A protein surface made of β-strands and short loops poses an awkward chemical problem. The site considered here, on a bacterial repeat domain-containing protein from Albitalea terrae, mixes greasy valine and isoleucine with polar serine and threonine. A binder has to cover the hydrocarbon without stranding polar groups that would otherwise hydrogen-bond to water.

The target sequence is: MAASCGGGGSDAGSPPFGTAGSGGLSPTKPTTPTSGTQALTVTVIGSGSVISSPAGVNCTSVCTTSFSRGTLVQLTATPGTGVTFSGWTGDCTGQSCSVSMTTDHKVVATFQ

The starting binder is a nanobody: EVQLVESGGGLVQAGGSLRLSCVASGIMYNLDFAAWYRQPPGNERDWVATIKGGNAAYADSVKGRFTVSRDNAKNTLYLQMNSLEPEDTATYYCWDALEIIWGQGTLVTVSS

The predicted pose of the binder on its target:
């Protein structure tokens, strides 16, 4: 089942980092990818959000989402109030980002 | 192989100061584009500050109180935290844009 990550409100499916003060342990996502899916990790710097087409990414901080292998994912960056989108880094560059999920990808959206 | 190691966390009273350090190790590495994030207990990891090419940016909640800086000779990123509030209690993580990697985190607890 594809899981939505970073949706509205707190994401109960996100693994907690196992530091002191956590009330319990949520299962972490397996390190071995499931055959036929690839992981897309989005990191947001500054005030803004990133959404994907097809849907799966709705991210304001750090999110990991799985897509079927071969899916072409387009990412759209929306700046928060008073900032602008500075661009993509990682597996994307410049002002637009599309990744083909033939392997795992990491992208970074920067808002300044 | 590059690793990020944070240090300098601890218990401090409200109004106090701490300086966090993040040392990058590896054969050829620098912290030209790096950031600090924090994860308050029971919450998601949030962006705190970024340094890129000598320019710094800060989340609104820490502007004027926190300063990010870099010592390239020591491959070290610093976060100077002043006027600490109980709401600043979190595990602080160093992040690097080049390898898109995280440190292990250092816990900061601010008591009232």

Every structure and every change in binding below is a computer prediction, with nothing measured. Residues are numbered sequentially along each chain, without an antibody numbering scheme. Each variant makes one mutation in the working design, meaning the best design so far. CDR1, CDR2 and CDR3 are the nanobody's variable loops.

## Phe33Tyr

Q: What does Phe33Tyr, which adds a hydroxyl in CDR1, do?

A: The variant is predicted to bind worse than the starting design. Neither can be placed reliably on the target, so contacts offer no explanation.

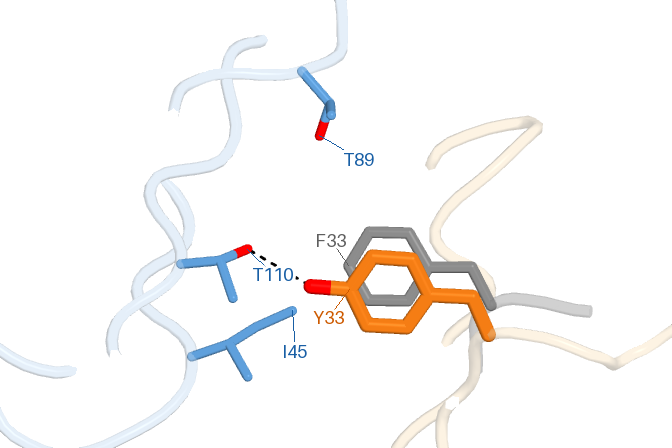
Phe33Tyr, with the old side chain in gray, the new one in orange, and target residues Ile45, Thr89 and Thr110 in blue. Only one of the repeated predictions is pictured each time, with dashes for its possible hydrogen bonds; some don't hold up in repeat predictions, and the text doesn't count them.

## Ile100Val

Q: How does Ile100Val, in CDR3, fare?

A: Predicted binding gets worse. Valine keeps isoleucine's branching with one carbon fewer, but both complexes are too uncertain to show what that carbon does. Ile100 stays.

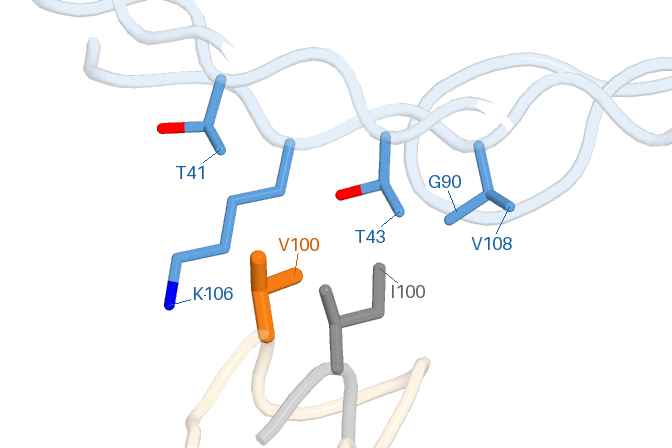
Ile100Val, with target residues including Gly90, Lys106 and Val108.

## Thr50Trp

Q: What happens when Thr50Trp puts a large aromatic group in CDR2?

A: It is predicted to bind worse. With no dependable placement before or after, we cannot tell whether the added bulk is responsible.

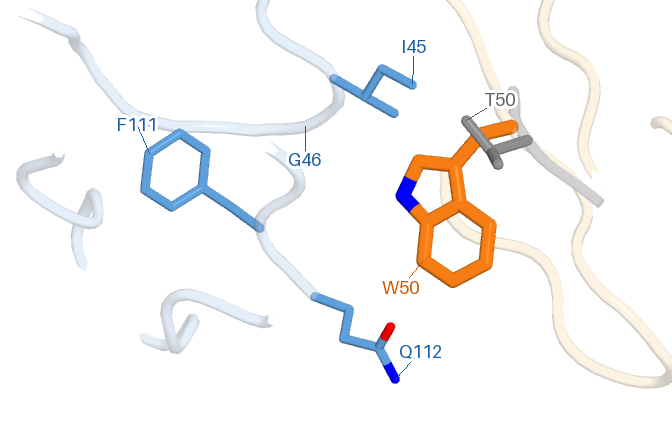
Thr50Trp, with target residues Ile45, Gly46, Phe111 and Gln112.

## Thr50Asp

Q: What about Thr50Asp, a small acidic residue at the same position?

A: This too is predicted to bind worse. The geometry remains unresolved, so the role of the charge is unknown. The starting sequence is still the working design.

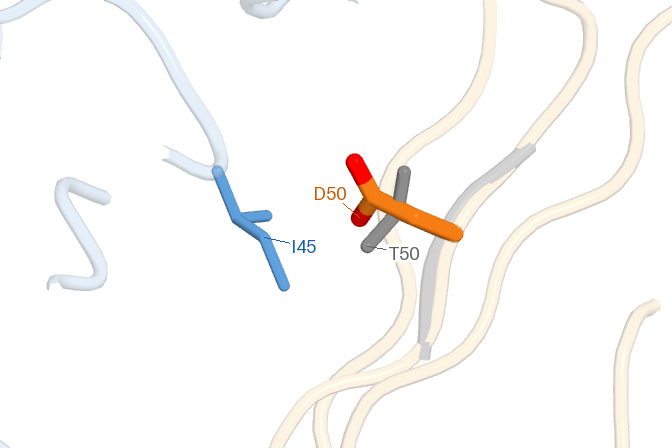
Thr50Asp and target Ile45, with the old binder laid onto the new pose.

## Lys52Arg

Q: Does it matter if Lys52Arg exchanges one positive side chain for another in CDR2?

A: Yes, the variant is predicted to bind better, and it becomes the working design. The nanobody now has a credible position on the target, with Arg52 grazing the target's Thr89 and Thr110. Arginine's flat guanidinium group offers more hydrogen-bonding options than lysine's amine, which might suit a hydroxyl-rich surface, but such light contact does not fully explain the gain.

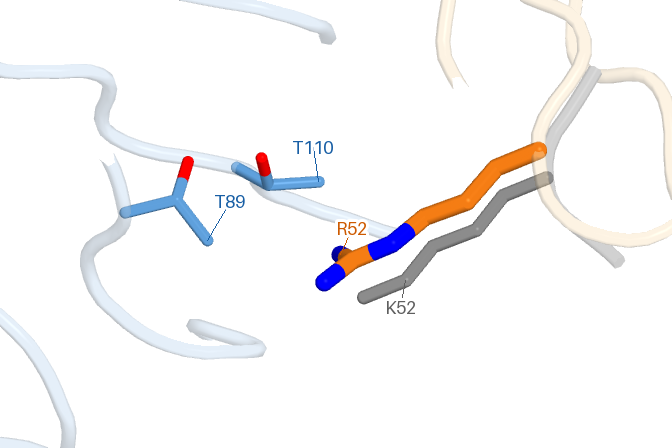
Lys52Arg, with target residues Thr89 and Thr110.

## Ile100Asp

Q: What follows when Ile100Asp brings a negative charge into CDR3?

A: Binding is predicted to be worse. In the working design, Ile100 rests against the target's Lys106 and Val108, and its backbone hydrogen-bonds to Lys106. With aspartate, the whole placement becomes uncertain again. An acid near a lysine sounds attractive, but lysine also has a long hydrocarbon stem, and this patch seems to prefer a nonpolar partner.

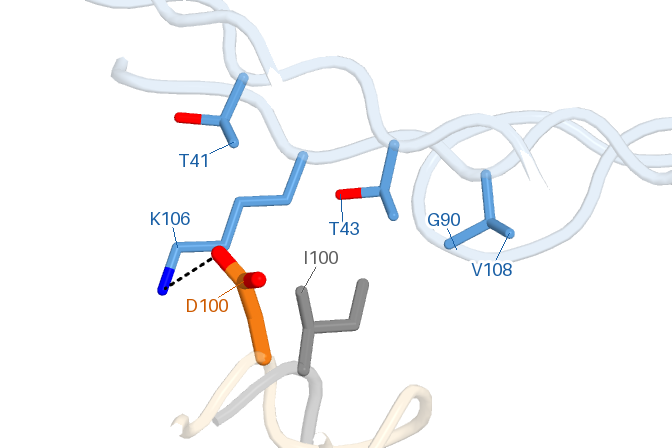
Ile100Asp, with target residues including Gly90, Lys106 and Val108.

## Ala57Phe

Q: What comes of Ala57Phe, which adds a ring in CDR2?

A: The variant is predicted to bind better, and Phe57 is carried forward alongside Arg52. Alanine makes no consistent contact with the target, whereas phenylalanine lies against the target's Gln112. Aromatic rings can pack well against glutamine despite its polarity, and the longer reach probably recruits surface that alanine leaves unused.

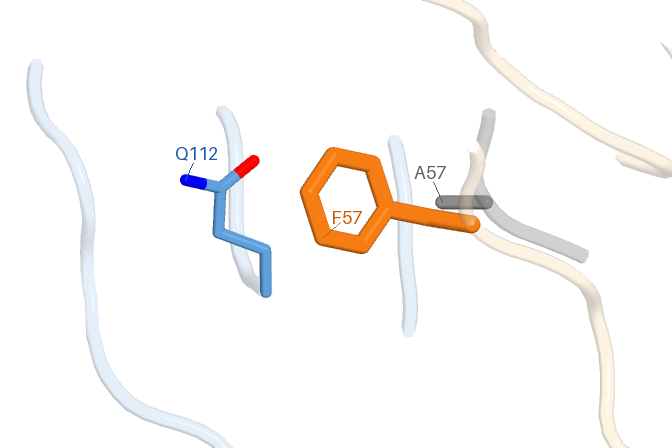
Ala57Phe, with target residue Gln112.

## Trp95Tyr

Q: How does the design respond to Trp95Tyr, a smaller aromatic in CDR3?

A: It is predicted to bind far better, and Tyr95 joins the working design. Tryptophan touches the target's Thr43, Ile45 and Val108, while tyrosine keeps Thr43 and Ile45. Elsewhere, the binder's Phe33 gains packing against target Thr110, and the binder's Ile100 loses its backbone hydrogen bond to target Lys106.

A plausible reading is that the smaller ring lets the surrounding interface settle more comfortably on the strands, even though position 95 itself reaches less of the target.

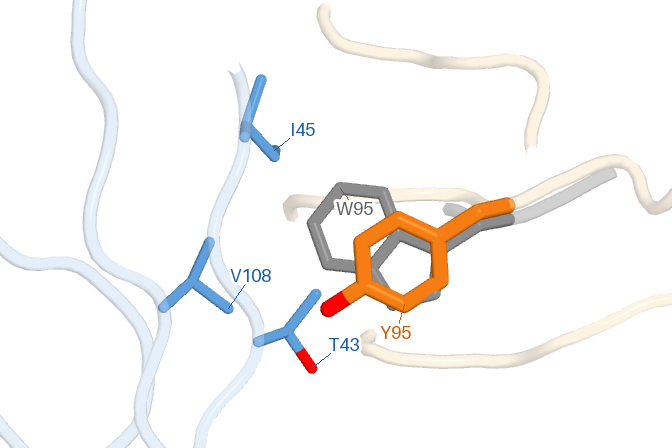
Trp95Tyr, with target residues Thr43, Ile45 and Val108.

## Ala97Val

Q: What is the effect of Ala97Val, which adds two methyl groups in CDR3?

A: Predicted binding is far worse, so alanine stays. Ala97 only brushes the target's Ile45, Thr89 and Val108, while valine packs against Ile45 and Val108. That looks like a good hydrophobic match, and the contacts do not explain the loss. The branched side chain may be hard to accommodate in this particular version of the interface.

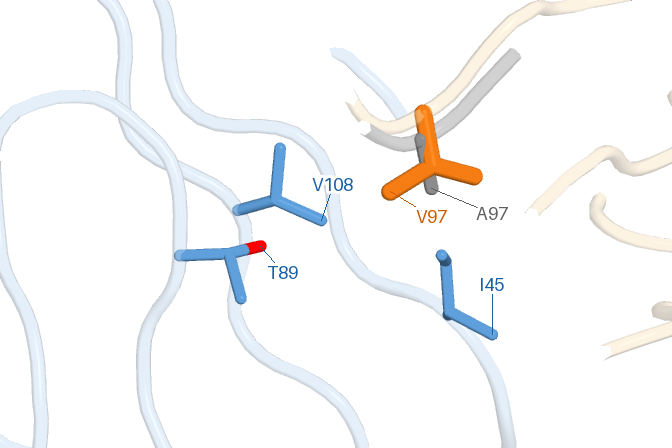
Ala97Val, with target residues Ile45, Thr89 and Val108.

## Tyr95Asn

Q: What if Tyr95Asn replaces the CDR3 ring with a short amide?

A: The variant is predicted to bind far worse. Tyrosine sits against the target's Thr43 and Ile45, but with asparagine the nanobody has no reliable placement. A small polar group is presumably a poor cover for the methyl groups of these target residues.

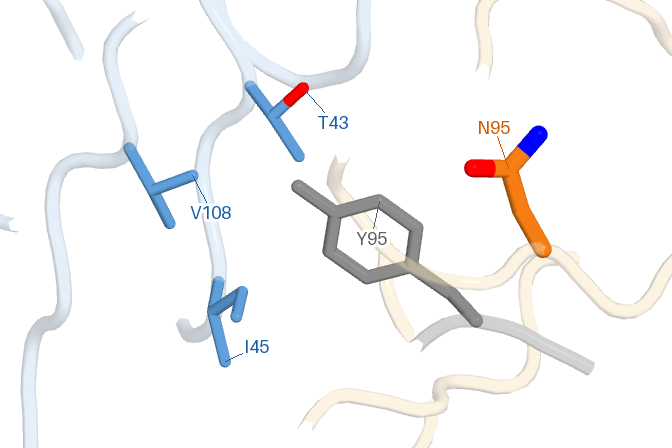
Tyr95Asn, with target residues Thr43, Ile45 and Val108.

## Tyr95Phe

Q: And Tyr95Phe, which removes the hydroxyl?

A: Predicted binding is about the same, and the working design keeps tyrosine. Phenylalanine holds on to target Thr43 and trades Ile45 for Val108. The binder's Ala97 gains a backbone hydrogen bond to target Thr89, and its Ile100 now meets target Gly90. Meanwhile, a backbone hydrogen bond between binder Arg45 and target Ser61 disappears. These shifts seem to balance, suggesting that the ring matters more than its hydroxyl.

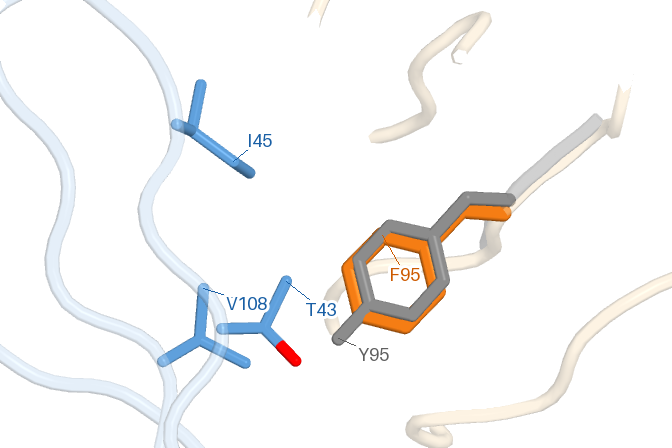
Tyr95Phe, with target residues Thr43, Ile45 and Val108.

## Phe33Tyr in a new background

Q: How does Phe33Tyr fare with Arg52, Phe57 and Tyr95 in the binder?

A: Once again it is predicted to bind worse. Both rings pack against the target's Ile45 and Thr110, and tyrosine even adds a hydrogen bond to Thr110. One possibility is that the bond does not repay the cost of taking the hydroxyl out of water. Phe33 stays.

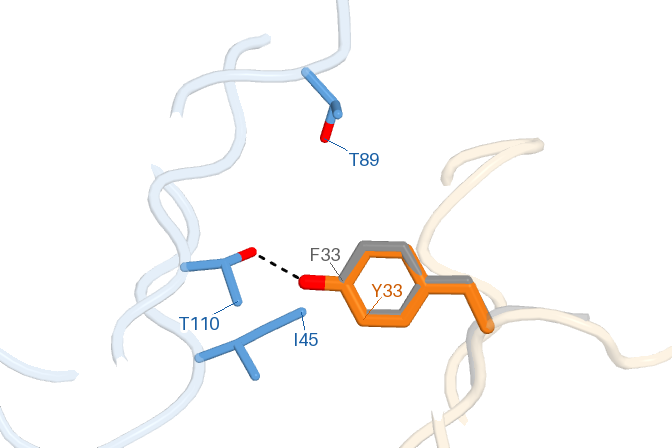
Phe33Tyr, with target residues Ile45, Thr89 and Thr110.

## Tyr95His

Q: What does Tyr95His, a smaller and more polar ring, do in CDR3?

A: The prediction is worse binding. Histidine keeps the contact with target Thr43 but loses Ile45 and, unlike phenylalanine, does not pick up Val108. New contacts appear elsewhere: binder Tyr37 against target Thr43, binder Ile100 against target Gly90, and a backbone hydrogen bond from binder Ala97 to target Thr89. They apparently cannot make up for a less hydrophobic ring, and Tyr95 is retained.

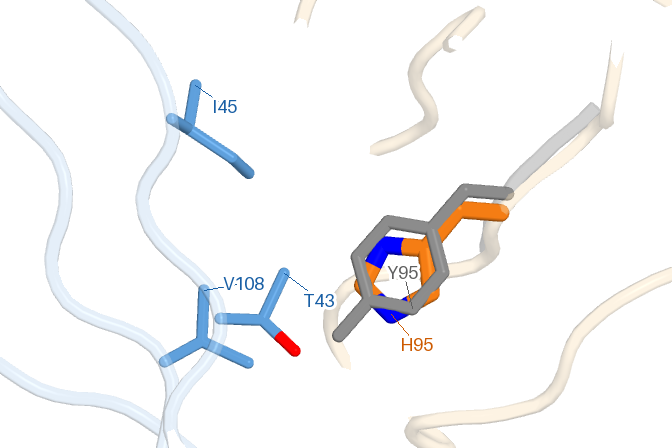
Tyr95His, with target residues Thr43, Ile45 and Val108.

## Ile100Leu

Q: What happens when Ile100Leu moves the branch point of this CDR3 side chain?

A: The variant is predicted to bind about equally well, and isoleucine stays. Where isoleucine rests on the target's Lys106 and Val108, leucine skims those residues and Gly90. The position seems to tolerate a different shape when size and nonpolar character are preserved.

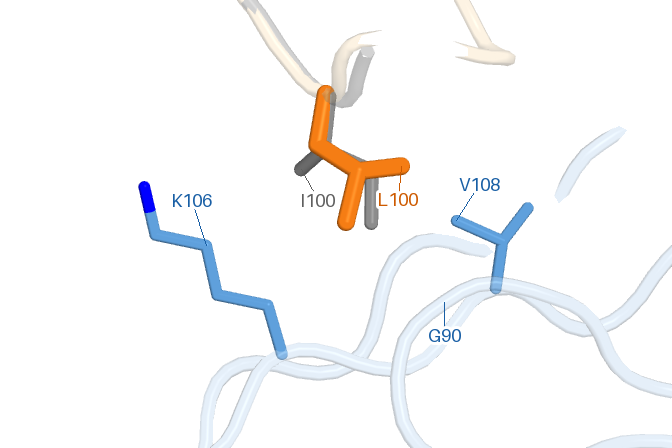
Ile100Leu, with target residues Gly90, Lys106 and Val108.

## Asn30Gly

Q: What is the result of Asn30Gly, which removes a side chain from CDR1?

A: Predicted binding is essentially unchanged. Neither residue makes a lasting contact with the target, which probably accounts for the indifference. The working design keeps Asn30.

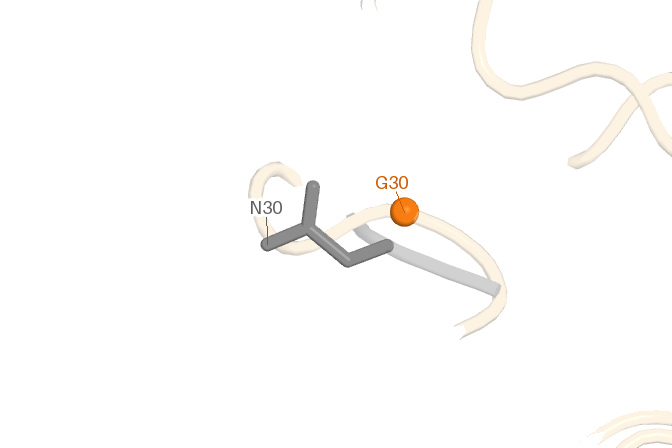
Asn30Gly, with no target residue close enough to be drawn.

## Thr50His

Q: How does Thr50His, in CDR2, turn out?

A: It is predicted to bind better, and His50 enters the working design. Threonine touches only the target's Ile45. Histidine preserves that contact, extends to target Gln112 and hydrogen-bonds to it. Its ring offers both a packing face and polar nitrogens, which likely suits a spot between a hydrocarbon and an amide.

Tryptophan may be too large here, and aspartate poorly suited to Ile45. Both were tried in the starting design, however, so the comparison is loose.

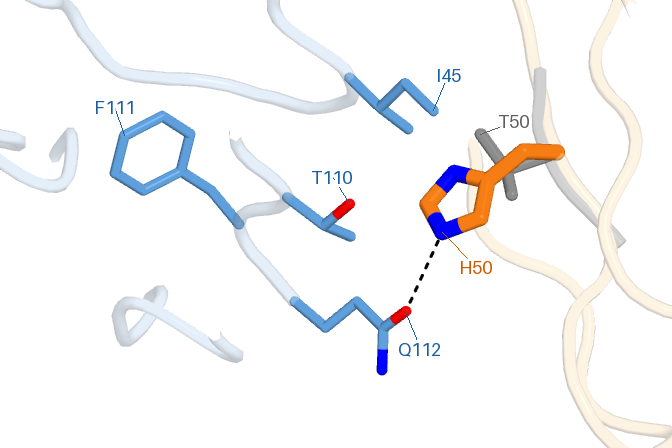
Thr50His, with target residues Ile45, Thr110, Phe111 and Gln112.

## Ala97Val in a new background

Q: What does Ala97Val do now that the binder carries His50?

A: This time predicted binding is about level with the working design, which keeps alanine. Valine again replaces alanine's glancing contacts with packing on the target's Ile45 and Val108. The binder's Arg52 gains a hydrogen bond to target Ser86, while its Tyr95 loses contact with target Ile45, and these changes may offset each other. The two backgrounds differ only at position 50, so one residue can greatly alter the predicted cost of a mutation elsewhere.

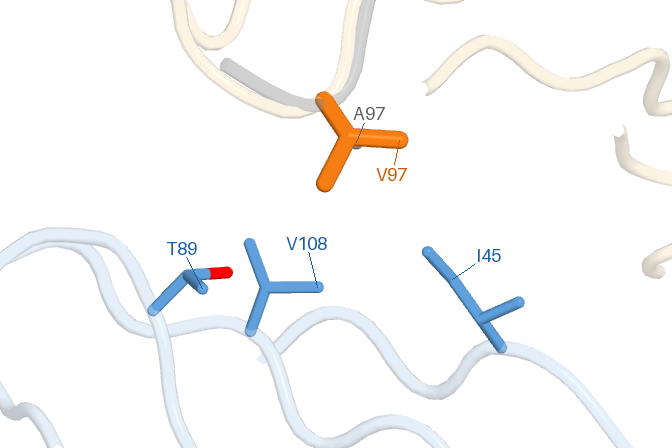
Ala97Val and target residues Ile45, Thr89 and Val108, with the old binder laid onto the new pose.

## What this target wants

The best design carries Thr50His, Lys52Arg, Ala57Phe and Trp95Tyr. It is predicted to bind far better than the start, and its interface is modelled with confidence.

Its sequence is: EVQLVESGGGLVQAGGSLRLSCVASGIMYNLDFAAWYRQPPGNERDWVAHIRGGNAFYADSVKGRFTVSRDNAKNTLYLQMNSLEPEDTATYYCYDALEIIWGQGTLVTVSS

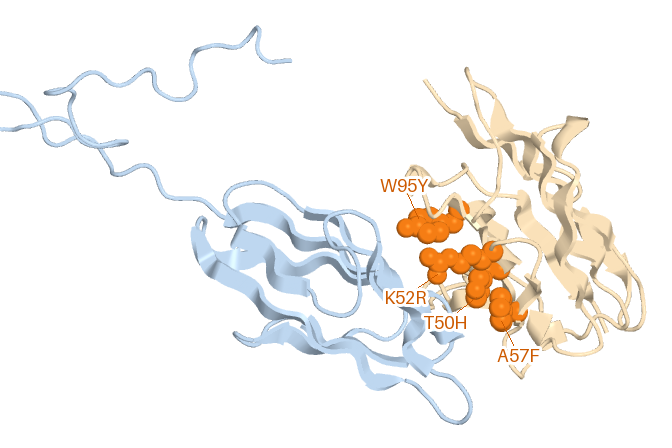
The whole final complex, with the target in pale blue, the binder in pale orange and the side chains that differ from the start as orange spheres.

The predictions favor a cluster of rings around the target's Ile45, supplied by the binder's Phe33, Trp47, His50 and Tyr95. Position 95, which also covers target Thr43, does best with a single six-membered ring, either tyrosine or phenylalanine. Position 33 prefers phenylalanine against target Thr110. At the target's Gln112, the favored partners are histidine at 50, for packing and a hydrogen bond, and phenylalanine at 57, for reach.

Around this cluster, the predictions favor arginine over lysine at binder position 52, and isoleucine or leucine at 100 beside the target's Lys106 and Val108. The nanobody's framework also takes part, although no variant tests it. Alongside Trp47, its Tyr37 and Trp102 lie against target Val62, Tyr37 hydrogen-bonds to the backbone of target Val44, and Arg45 makes a backbone hydrogen bond to target Ser61.

In the backgrounds tried, the predictions argue against tryptophan, histidine or asparagine at 95, tyrosine at 33, valine or aspartate at 100, and tryptophan or aspartate at 50. Alanine is the safer choice at 97, where valine is neutral at best. On this surface, an added contact or hydrogen bond seems to help only when the rest of the interface can accommodate it.